# Design review: a nanobody against a SocA-like Panacea domain protein

The target is an antitoxin SocA-like Panacea domain-containing protein from Alphaproteobacteria, possibly a single domain of it.

Target sequence: MAAWSAEIANEFIRRAAAENRALTQMQLQKLVYIAHGWNLAINGEKLTHDDPQAWDYGPVYRDLWEALRAYGRAPVTREIRNGEYLPGVLDDETAGAPARARLGEDEQAIIDRVYQNYGRFHAFKLSALTHEPDTPWTQVYGEGSGRFHEINPEKIRQYFLDLAARQAA

The site is mostly helical, mixing hydrophobic and charged side chains from target segments Trp38–Glu45, Asp106–Tyr118 and Glu154–Ala169. The binder is a 118-residue nanobody, numbered sequentially rather than by an antibody scheme.

Starting sequence: EVQLQASGGGLVQPGGSLRLSCAASGITISGYAMSWYRQAPGKQREVVATIGIFGATNYQDSVEGRFTISRDMAKNTVYLQMNSLKPEDTAVYFCNALTISENFPSYWGQGTQVTVSS

Computed backbone of the complex, before any changes:
Amino acid sequence: MAAWSAEIANEFIRRAAAENRALTQMQLQKLVYIAHGWNLAINGEKLTHDDPQAWDYGPVYRDLWEALRAYGRAPVTREIRNGEYLPGVLDDETAGAPARARLGEDEQAIIDRVYQNYGRFHAFKLSALTHEPDTPWTQVYGEGSGRFHEINPEKIRQYFLDLAARQAA
Amino acid sequence: EVQLQASGGGLVQPGGSLRLSCAASGITISGYAMSWYRQAPGKQREVVATIGIFGATNYQDSVEGRFTISRDMAKNTVYLQMNSLKPEDTAVYFCNALTISENFPSYWGQGTQVTVSS
């Protein structure tokens, strides 16, 4: 079942905190996007309910960006609370609690593997999967005409399937 | 040793049908996302259909409504039913198995030729 981008970001924030590390917003944006892509490729369904948008420097989840904007470039030091992003405001009973998704074992396995494979990379190394030529971002952004448009899940799924295919064992 | 054996290709007239099979050994397909790819001469290999670990199916826009991916767990086999075939469907077709282990490894089968010509 899909979750909001802020809830998936919290999954990464917690994993980093368990290792005494903090991630920046840019790392979180890319990790959430990458997890969404692998979930589409392997489980066949969206991980994030909200679609990423084509911004000038890569795919961005708008509501996640708003929730984390106060950090600027500094590391994110705590989990996002339900009242701190627009979809979370709709749940008054949990408004002050950390945003938490109800994830099955299959979604958790994707997030675990993504964190293991990508969680220690600086944001610029992550950009090759999210922002470089021949990515879903490029197909939507164009030369700027697609700025702020949502990136279609089918384009993302095809990209990650093709990426896996090039890494054949 | 993982092996994926694709078969069922052939020559067919436009509007015809073919059924491709991909028999797997060395893996159990229920633990893998199974995909069909195709590659036309001089073109890049592209995914046309995928069935996820829990059975969700996804199709390339150009084949949706015409192609159906399915699997038979007892035979450890994935199928691609191809209906209303067009000349642009002419390609070598490959099956692929992908799982959520370290580095997201995938495995390729040998291809089977599909030719659609009038």

Every structure and outcome here is a computational prediction, not a laboratory measurement. Each mutant is compared with the working design, the best binder up to that point. Initially this is the starting nanobody, which the model cannot place reliably on the target.

## 1. p.Leu98Tyr

The modeled complex suggests that p.Leu98Tyr loosens binding. It replaces an aliphatic CDR3 side chain with a larger aromatic one bearing a hydroxyl. Neither version has a dependable pose, so contacts cannot explain the loss. Leu98 stays.

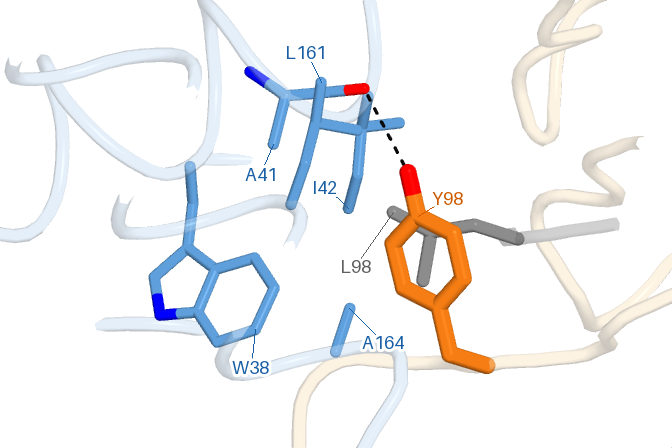
p.Leu98Tyr with target Trp38, Ala41, Ile42, Leu161 and Ala164; close-ups show the old side chain gray, the new one orange and target residues blue. Here and below, any dashes link polar atoms that lie close in one sampled model; some don't hold up in repeat predictions, and the text doesn't count them.

## 2. p.Gly52Ile

For p.Gly52Ile, the predicted outcome is a loss of affinity. A branched side chain in place of glycine could crowd or stiffen CDR2, but with both poses uncertain this is conjecture. Gly52 stays.

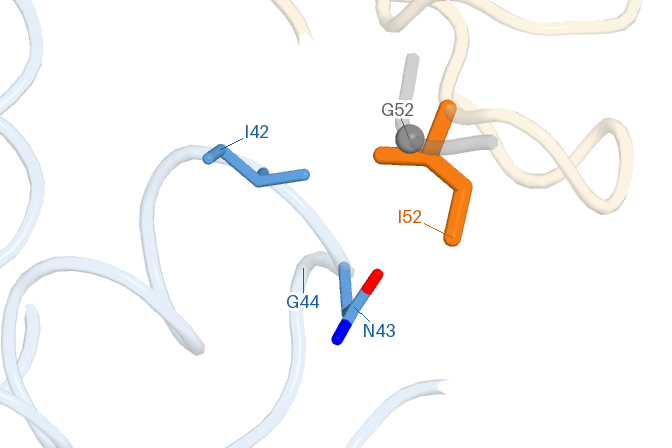
p.Gly52Ile with target Ile42, Asn43 and Gly44.

## 3. p.Ser101Arg

The p.Ser101Arg mutant is predicted to lose affinity. It adds a long, positively charged side chain to CDR3 and leaves the binder's placement unresolved, so no particular contact can be blamed. The mutation is dropped.

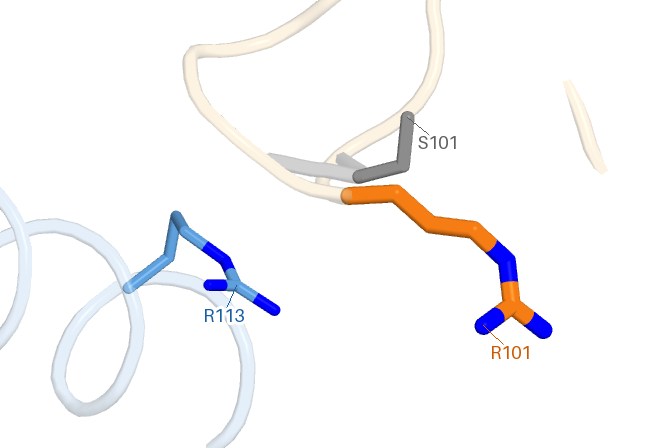
p.Ser101Arg with target Arg113.

## 4. p.Ser106Asn

It would seem that p.Ser106Asn leaves predicted affinity lower. This CDR3 position trades a small hydroxyl for a larger amide, which can still form hydrogen bonds. No reliable interface emerges to interpret, and serine stays.

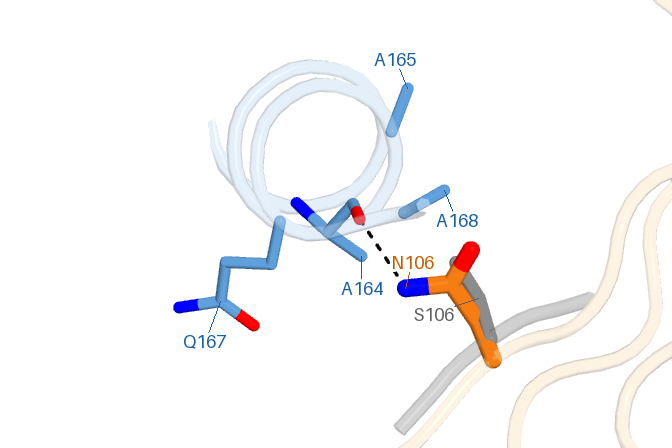
p.Ser106Asn with target Ala164, Ala165, Gln167 and Ala168.

## 5. p.Ser106Gln

Incorporating p.Ser106Gln is expected to reduce affinity. Glutamine carries the amide one carbon farther out than asparagine does, but the pose remains uncertain. The working design is unchanged.

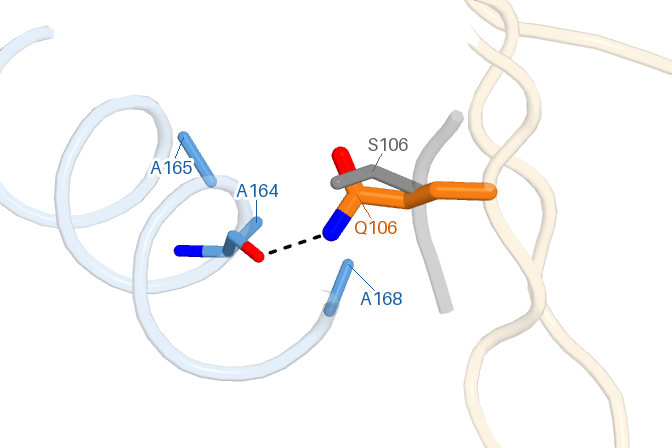
p.Ser106Gln with target Ala164, Ala165 and Ala168.

## 6. p.Asn58Arg

The model suggests that p.Asn58Arg weakens binding. A compact, neutral CDR2 amide becomes a long, positive side chain. Without a trustworthy pose for either version, the effects of size and charge cannot be separated. Asn58 stays.

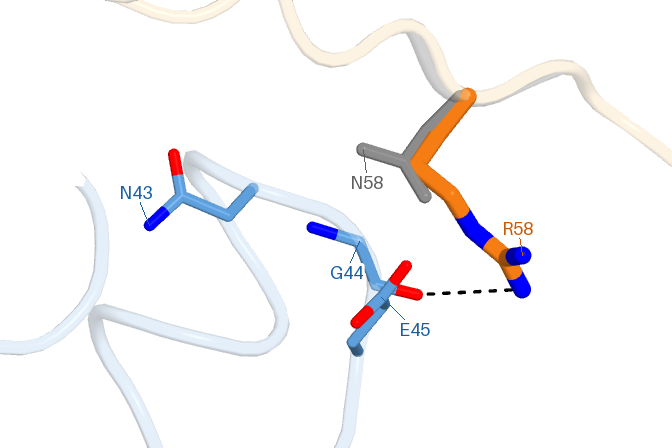
p.Asn58Arg with target Asn43, Gly44 and Glu45, the old binder superposed on the new pose.

## 7. p.Ser106Leu

For p.Ser106Leu, the prediction is a loss of affinity, again without a settled pose. Leucine is hydrophobic, whereas asparagine and glutamine are polar, yet all fall behind serine. Their greater size is a plausible common cause. Ser106 stays.

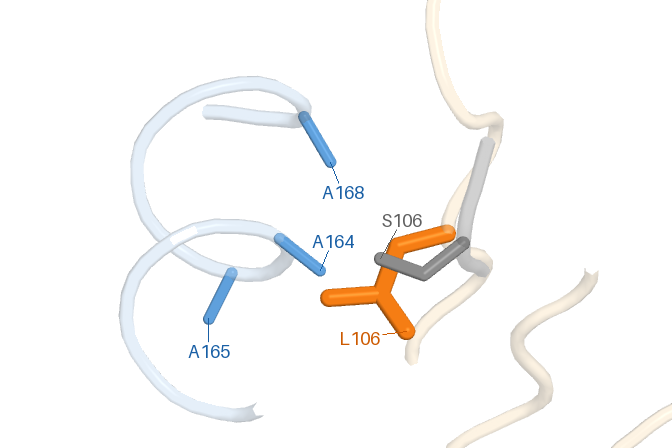
p.Ser106Leu with target Ala164, Ala165 and Ala168.

## 8. p.Ser101Glu

The p.Ser101Glu mutant is predicted to gain affinity. The binder now takes a credible pose, with Glu101 in CDR3 just brushing target Arg113. Opposite charges may help orient the loop, which would also fit arginine's poor showing at this position, although no salt bridge is modeled. This mutant becomes the working design.

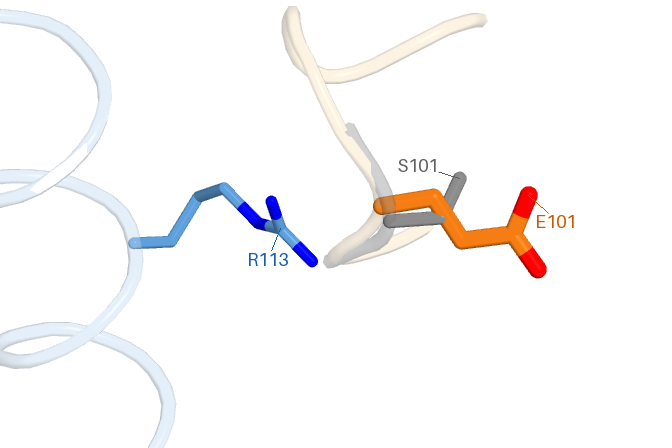
p.Ser101Glu with target Arg113.

## 9. p.Glu101Trp

It would seem that p.Glu101Trp leaves predicted affinity much lower. The light contact with target Arg113 gives way to a complex the model can no longer define. Tryptophan adds bulk and removes the negative charge, consistent with this position favoring an acid. Glu101 stays.

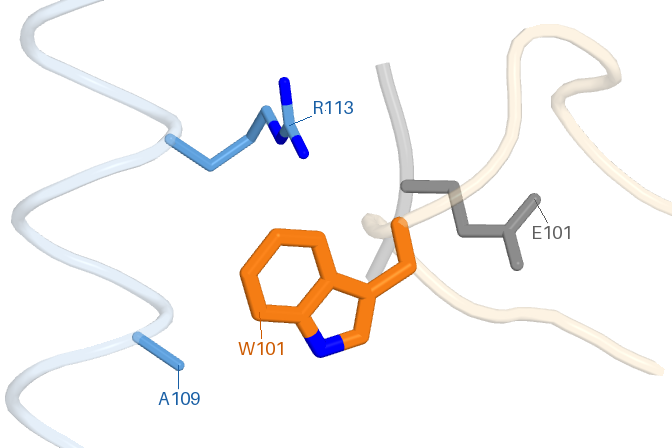
p.Glu101Trp with target Ala109 and Arg113, the mutant superposed on the earlier design's pose.

## 10. p.Phe104Tyr

Incorporating p.Phe104Tyr is expected to reduce affinity sharply. In the working design, Phe104 of CDR3 rests against target Trp38, Ile42 and Arg113; with tyrosine, the pose becomes unreliable. Only a hydroxyl is added, suggesting that this largely hydrophobic niche has little room for it or no partner to satisfy it. Phe104 stays.

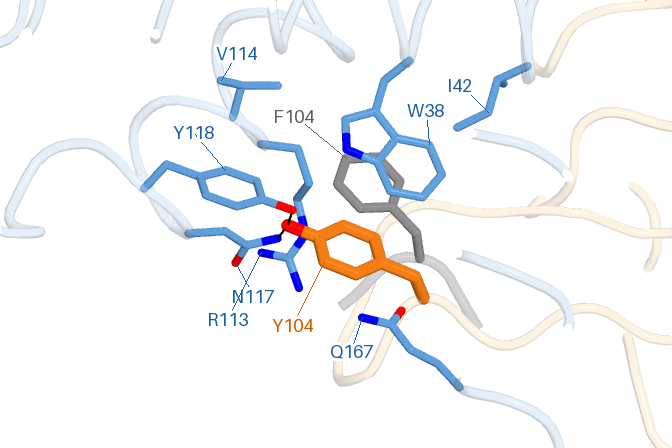
p.Phe104Tyr with target Trp38, Ile42, Arg113, Val114, Asn117, Tyr118 and Gln167.

## 11. p.Ala56Gly

The modeling suggests that p.Ala56Gly loosens binding. Ala56 in CDR2 lies against target Gly44, whereas the glycine mutant cannot be placed with confidence. Removing the methyl group probably sacrifices a close fit and makes the loop more flexible. Ala56 stays.

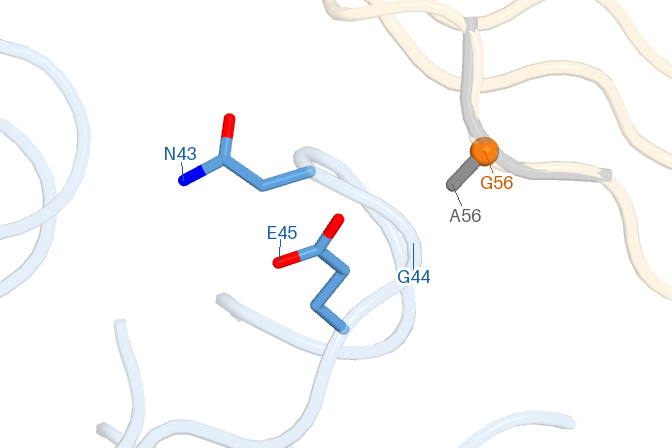
p.Ala56Gly with target Asn43, Gly44 and Glu45, the mutant superposed on the earlier design's pose.

## 12. p.Phe54Asn

For p.Phe54Asn, the predicted outcome is a large gain of affinity. Phe54 in CDR2 presses a nonpolar ring against target Asp106. Asn54 instead makes glancing contacts with target Asn43, Glu45, Asp106 and Glu107. Since these are slight, the benefit may come mainly from removing a hydrophobic ring from a polar, acidic patch. The mutation joins Glu101 in the working design.

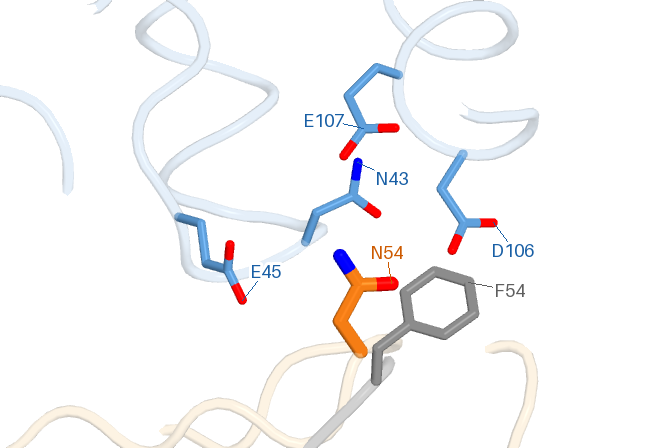
p.Phe54Asn with target Asn43, Glu45, Asp106 and Glu107.

## 13. p.Glu102Gly

The p.Glu102Gly mutant is predicted to gain affinity. Glu102 in CDR3 only grazes target Arg113 and Asn117, while Gly102 hydrogen-bonds to Asn117 through its backbone.

Other binder residues also engage. Thr50 meets target Leu161, the Ile100 backbone hydrogen-bonds to target Arg113, and Ser106 forms a main-chain hydrogen bond with target Ala169. Glycine's flexibility plausibly lets CDR3 settle closer and the whole binder seat better. The mutation is carried forward.

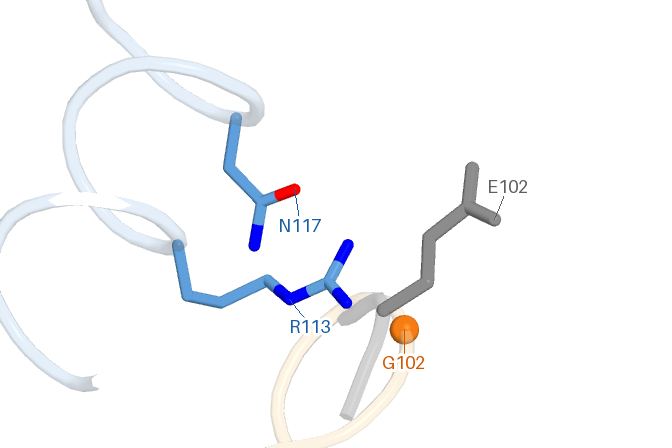
p.Glu102Gly with target Arg113 and Asn117.

## 14. p.Asn54Phe

It would seem that p.Asn54Phe, a return to the starting residue, leaves predicted affinity far lower. In the current working design, Asn54 nestles against target Asn43 and hydrogen-bonds to that residue's backbone and to target Glu45. Phenylalanine gives up these bonds and leans on target Asp106 again. The preference for the amide thus holds with or without binder Gly102, and Asn54 stays.

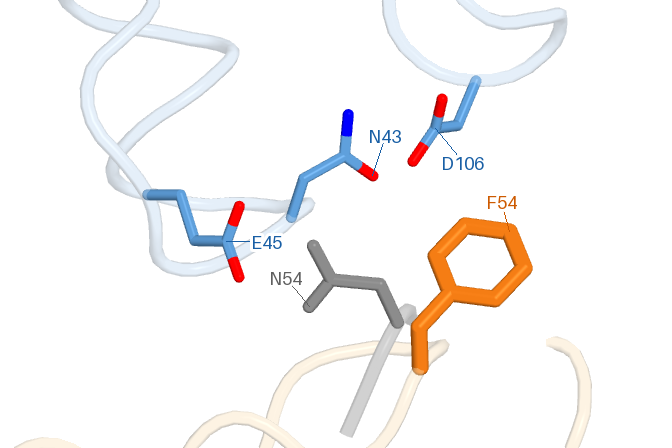
p.Asn54Phe with target Asn43, Glu45 and Asp106.

## 15. p.Thr99Phe

Incorporating p.Thr99Phe is expected to reduce affinity. Either side chain at this CDR3 position has only marginal contact with target Ile42, and the losses occur elsewhere. Binder Ile100 loses its packing against Ile42 and its backbone hydrogen bond to target Arg113, while binder Trp108 loses its bond to the backbone of target Ala165. The ring probably shifts the loop without adding useful contact. Thr99 stays.

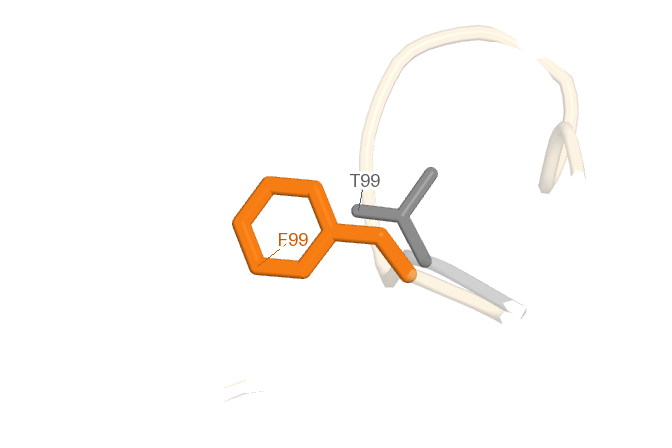
p.Thr99Phe, with no target residue close enough to be drawn.

## 16. p.Phe104Trp

The modeled complex suggests that p.Phe104Trp greatly loosens binding. Tryptophan keeps phenylalanine's contacts with target Trp38, Ile42 and Arg113 and also reaches Val114. However, binder Leu98 parts from target Ala41, and binder Gly102 loses its hydrogen bond to target Asn117. Together with the tyrosine result, this points to a niche sized for phenylalanine, where anything larger displaces CDR3. Phe104 stays.

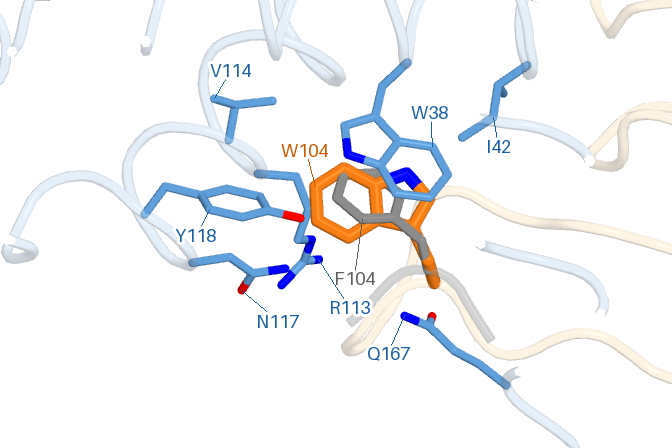
p.Phe104Trp with target Trp38, Ile42, Arg113, Val114, Asn117, Tyr118 and Gln167.

## 17. p.Thr50Leu

For p.Thr50Leu, the prediction is a large loss of affinity. Thr50 in CDR2 fits against target Leu161. Leucine exchanges that for faint contacts with target Leu40, Ala41, Gly44 and Arg157, and binder Asn58 loses its hydrogen bond to the Gly44 backbone. The longer side chain may wedge the surfaces apart, despite being more hydrophobic. Thr50 stays.

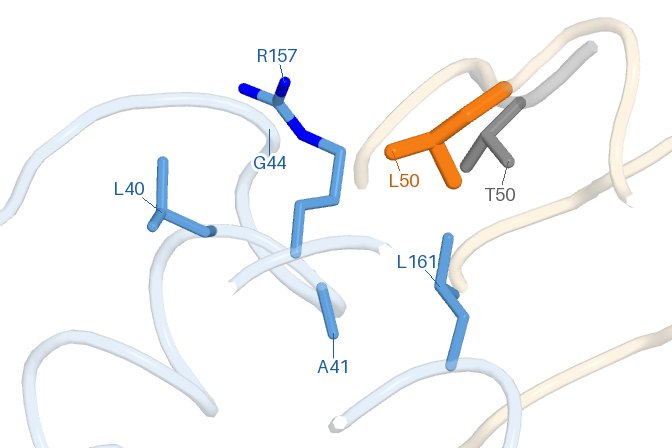
p.Thr50Leu with target Leu40, Ala41, Gly44, Arg157 and Leu161.

## 18. p.Ile53Trp

The p.Ile53Trp mutant is predicted to lose much affinity. Like isoleucine, tryptophan at this CDR2 position contacts target Ile42 and forms a main-chain hydrogen bond with it. It also reaches target Asp106 and Ile110, and binder Phe104 picks up target Val114.

However, binder Ile100 loses its packing against Ile42 and Ile110, and binder Asn54 no longer sits snugly against target Asn43. The indole appears to compete for surface that its neighbors already use well. Ile53 stays.

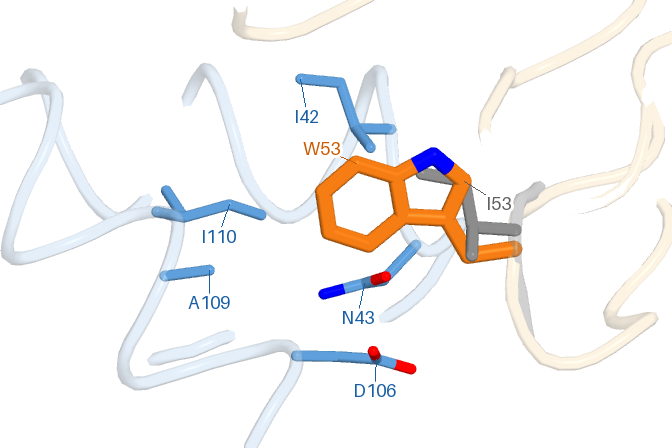
p.Ile53Trp with target Ile42, Asn43, Asp106, Ala109 and Ile110.

## The final design

The best design is mutant 13, carrying p.Phe54Asn + p.Ser101Glu + p.Glu102Gly. It has a confidently modeled interface and is predicted to bind far better than the starting nanobody.

Final sequence: EVQLQASGGGLVQPGGSLRLSCAASGITISGYAMSWYRQAPGKQREVVATIGINGATNYQDSVEGRFTISRDMAKNTVYLQMNSLKPEDTAVYFCNALTIEGNFPSYWGQGTQVTVSS

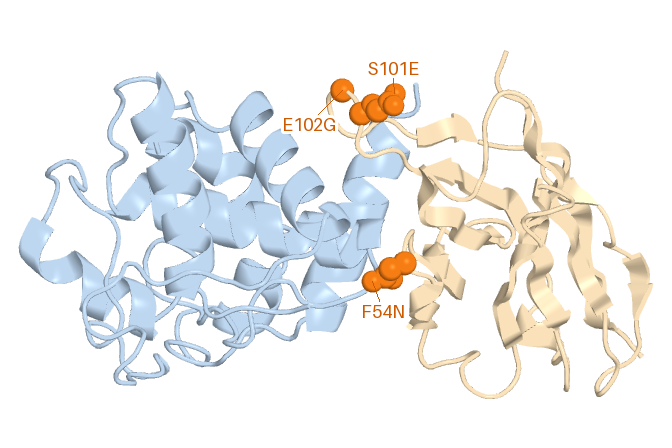
The final complex, with the target pale blue, the binder pale orange and side chains that differ from the start as orange spheres.

## What this target wants

The predictions favor closely fitted hydrophobic side chains around target Ile42, supplied by binder Ala33, Ile53, Leu98, Ile100 and Phe104. Ile100 also covers target Ala109 and Ile110, while Phe104 meets Trp38 and Arg113.

Along target Asn43–Glu45, they favor compact, mostly polar CDR2 residues. Binder Asn54 and Asn58 provide hydrogen bonds, the latter also to target Arg157, and Ala56 provides a close methyl contact. Near target Arg113 and Asn117, they favor an acid at binder position 101 and glycine at 102, with binder Asn103 also bonding to Asn117.

At the target's C-terminal end, binder Val47 and Thr50 cover Leu161, while framework Tyr37 and Trp108 hydrogen-bond to the backbone and flank Ala165. Binder Ser106 bonds to the backbone of target Ala164 and Ala169, and binder Tyr107 rests on Ala169. Of these binder positions, only 50 and 106 are varied here, and both favor their small hydroxyl side chains.

The predictions disfavor phenylalanine at binder position 54, arginine or tryptophan at 101, glycine at 56, and added bulk at 50, 53, 99 and 104. Larger residues at 52, 58, 98 and 106 also fare worse, though that evidence comes from uncertain poses. In these models, a side chain that reaches more of the target often does so at the expense of its neighbors' packing and hydrogen bonds.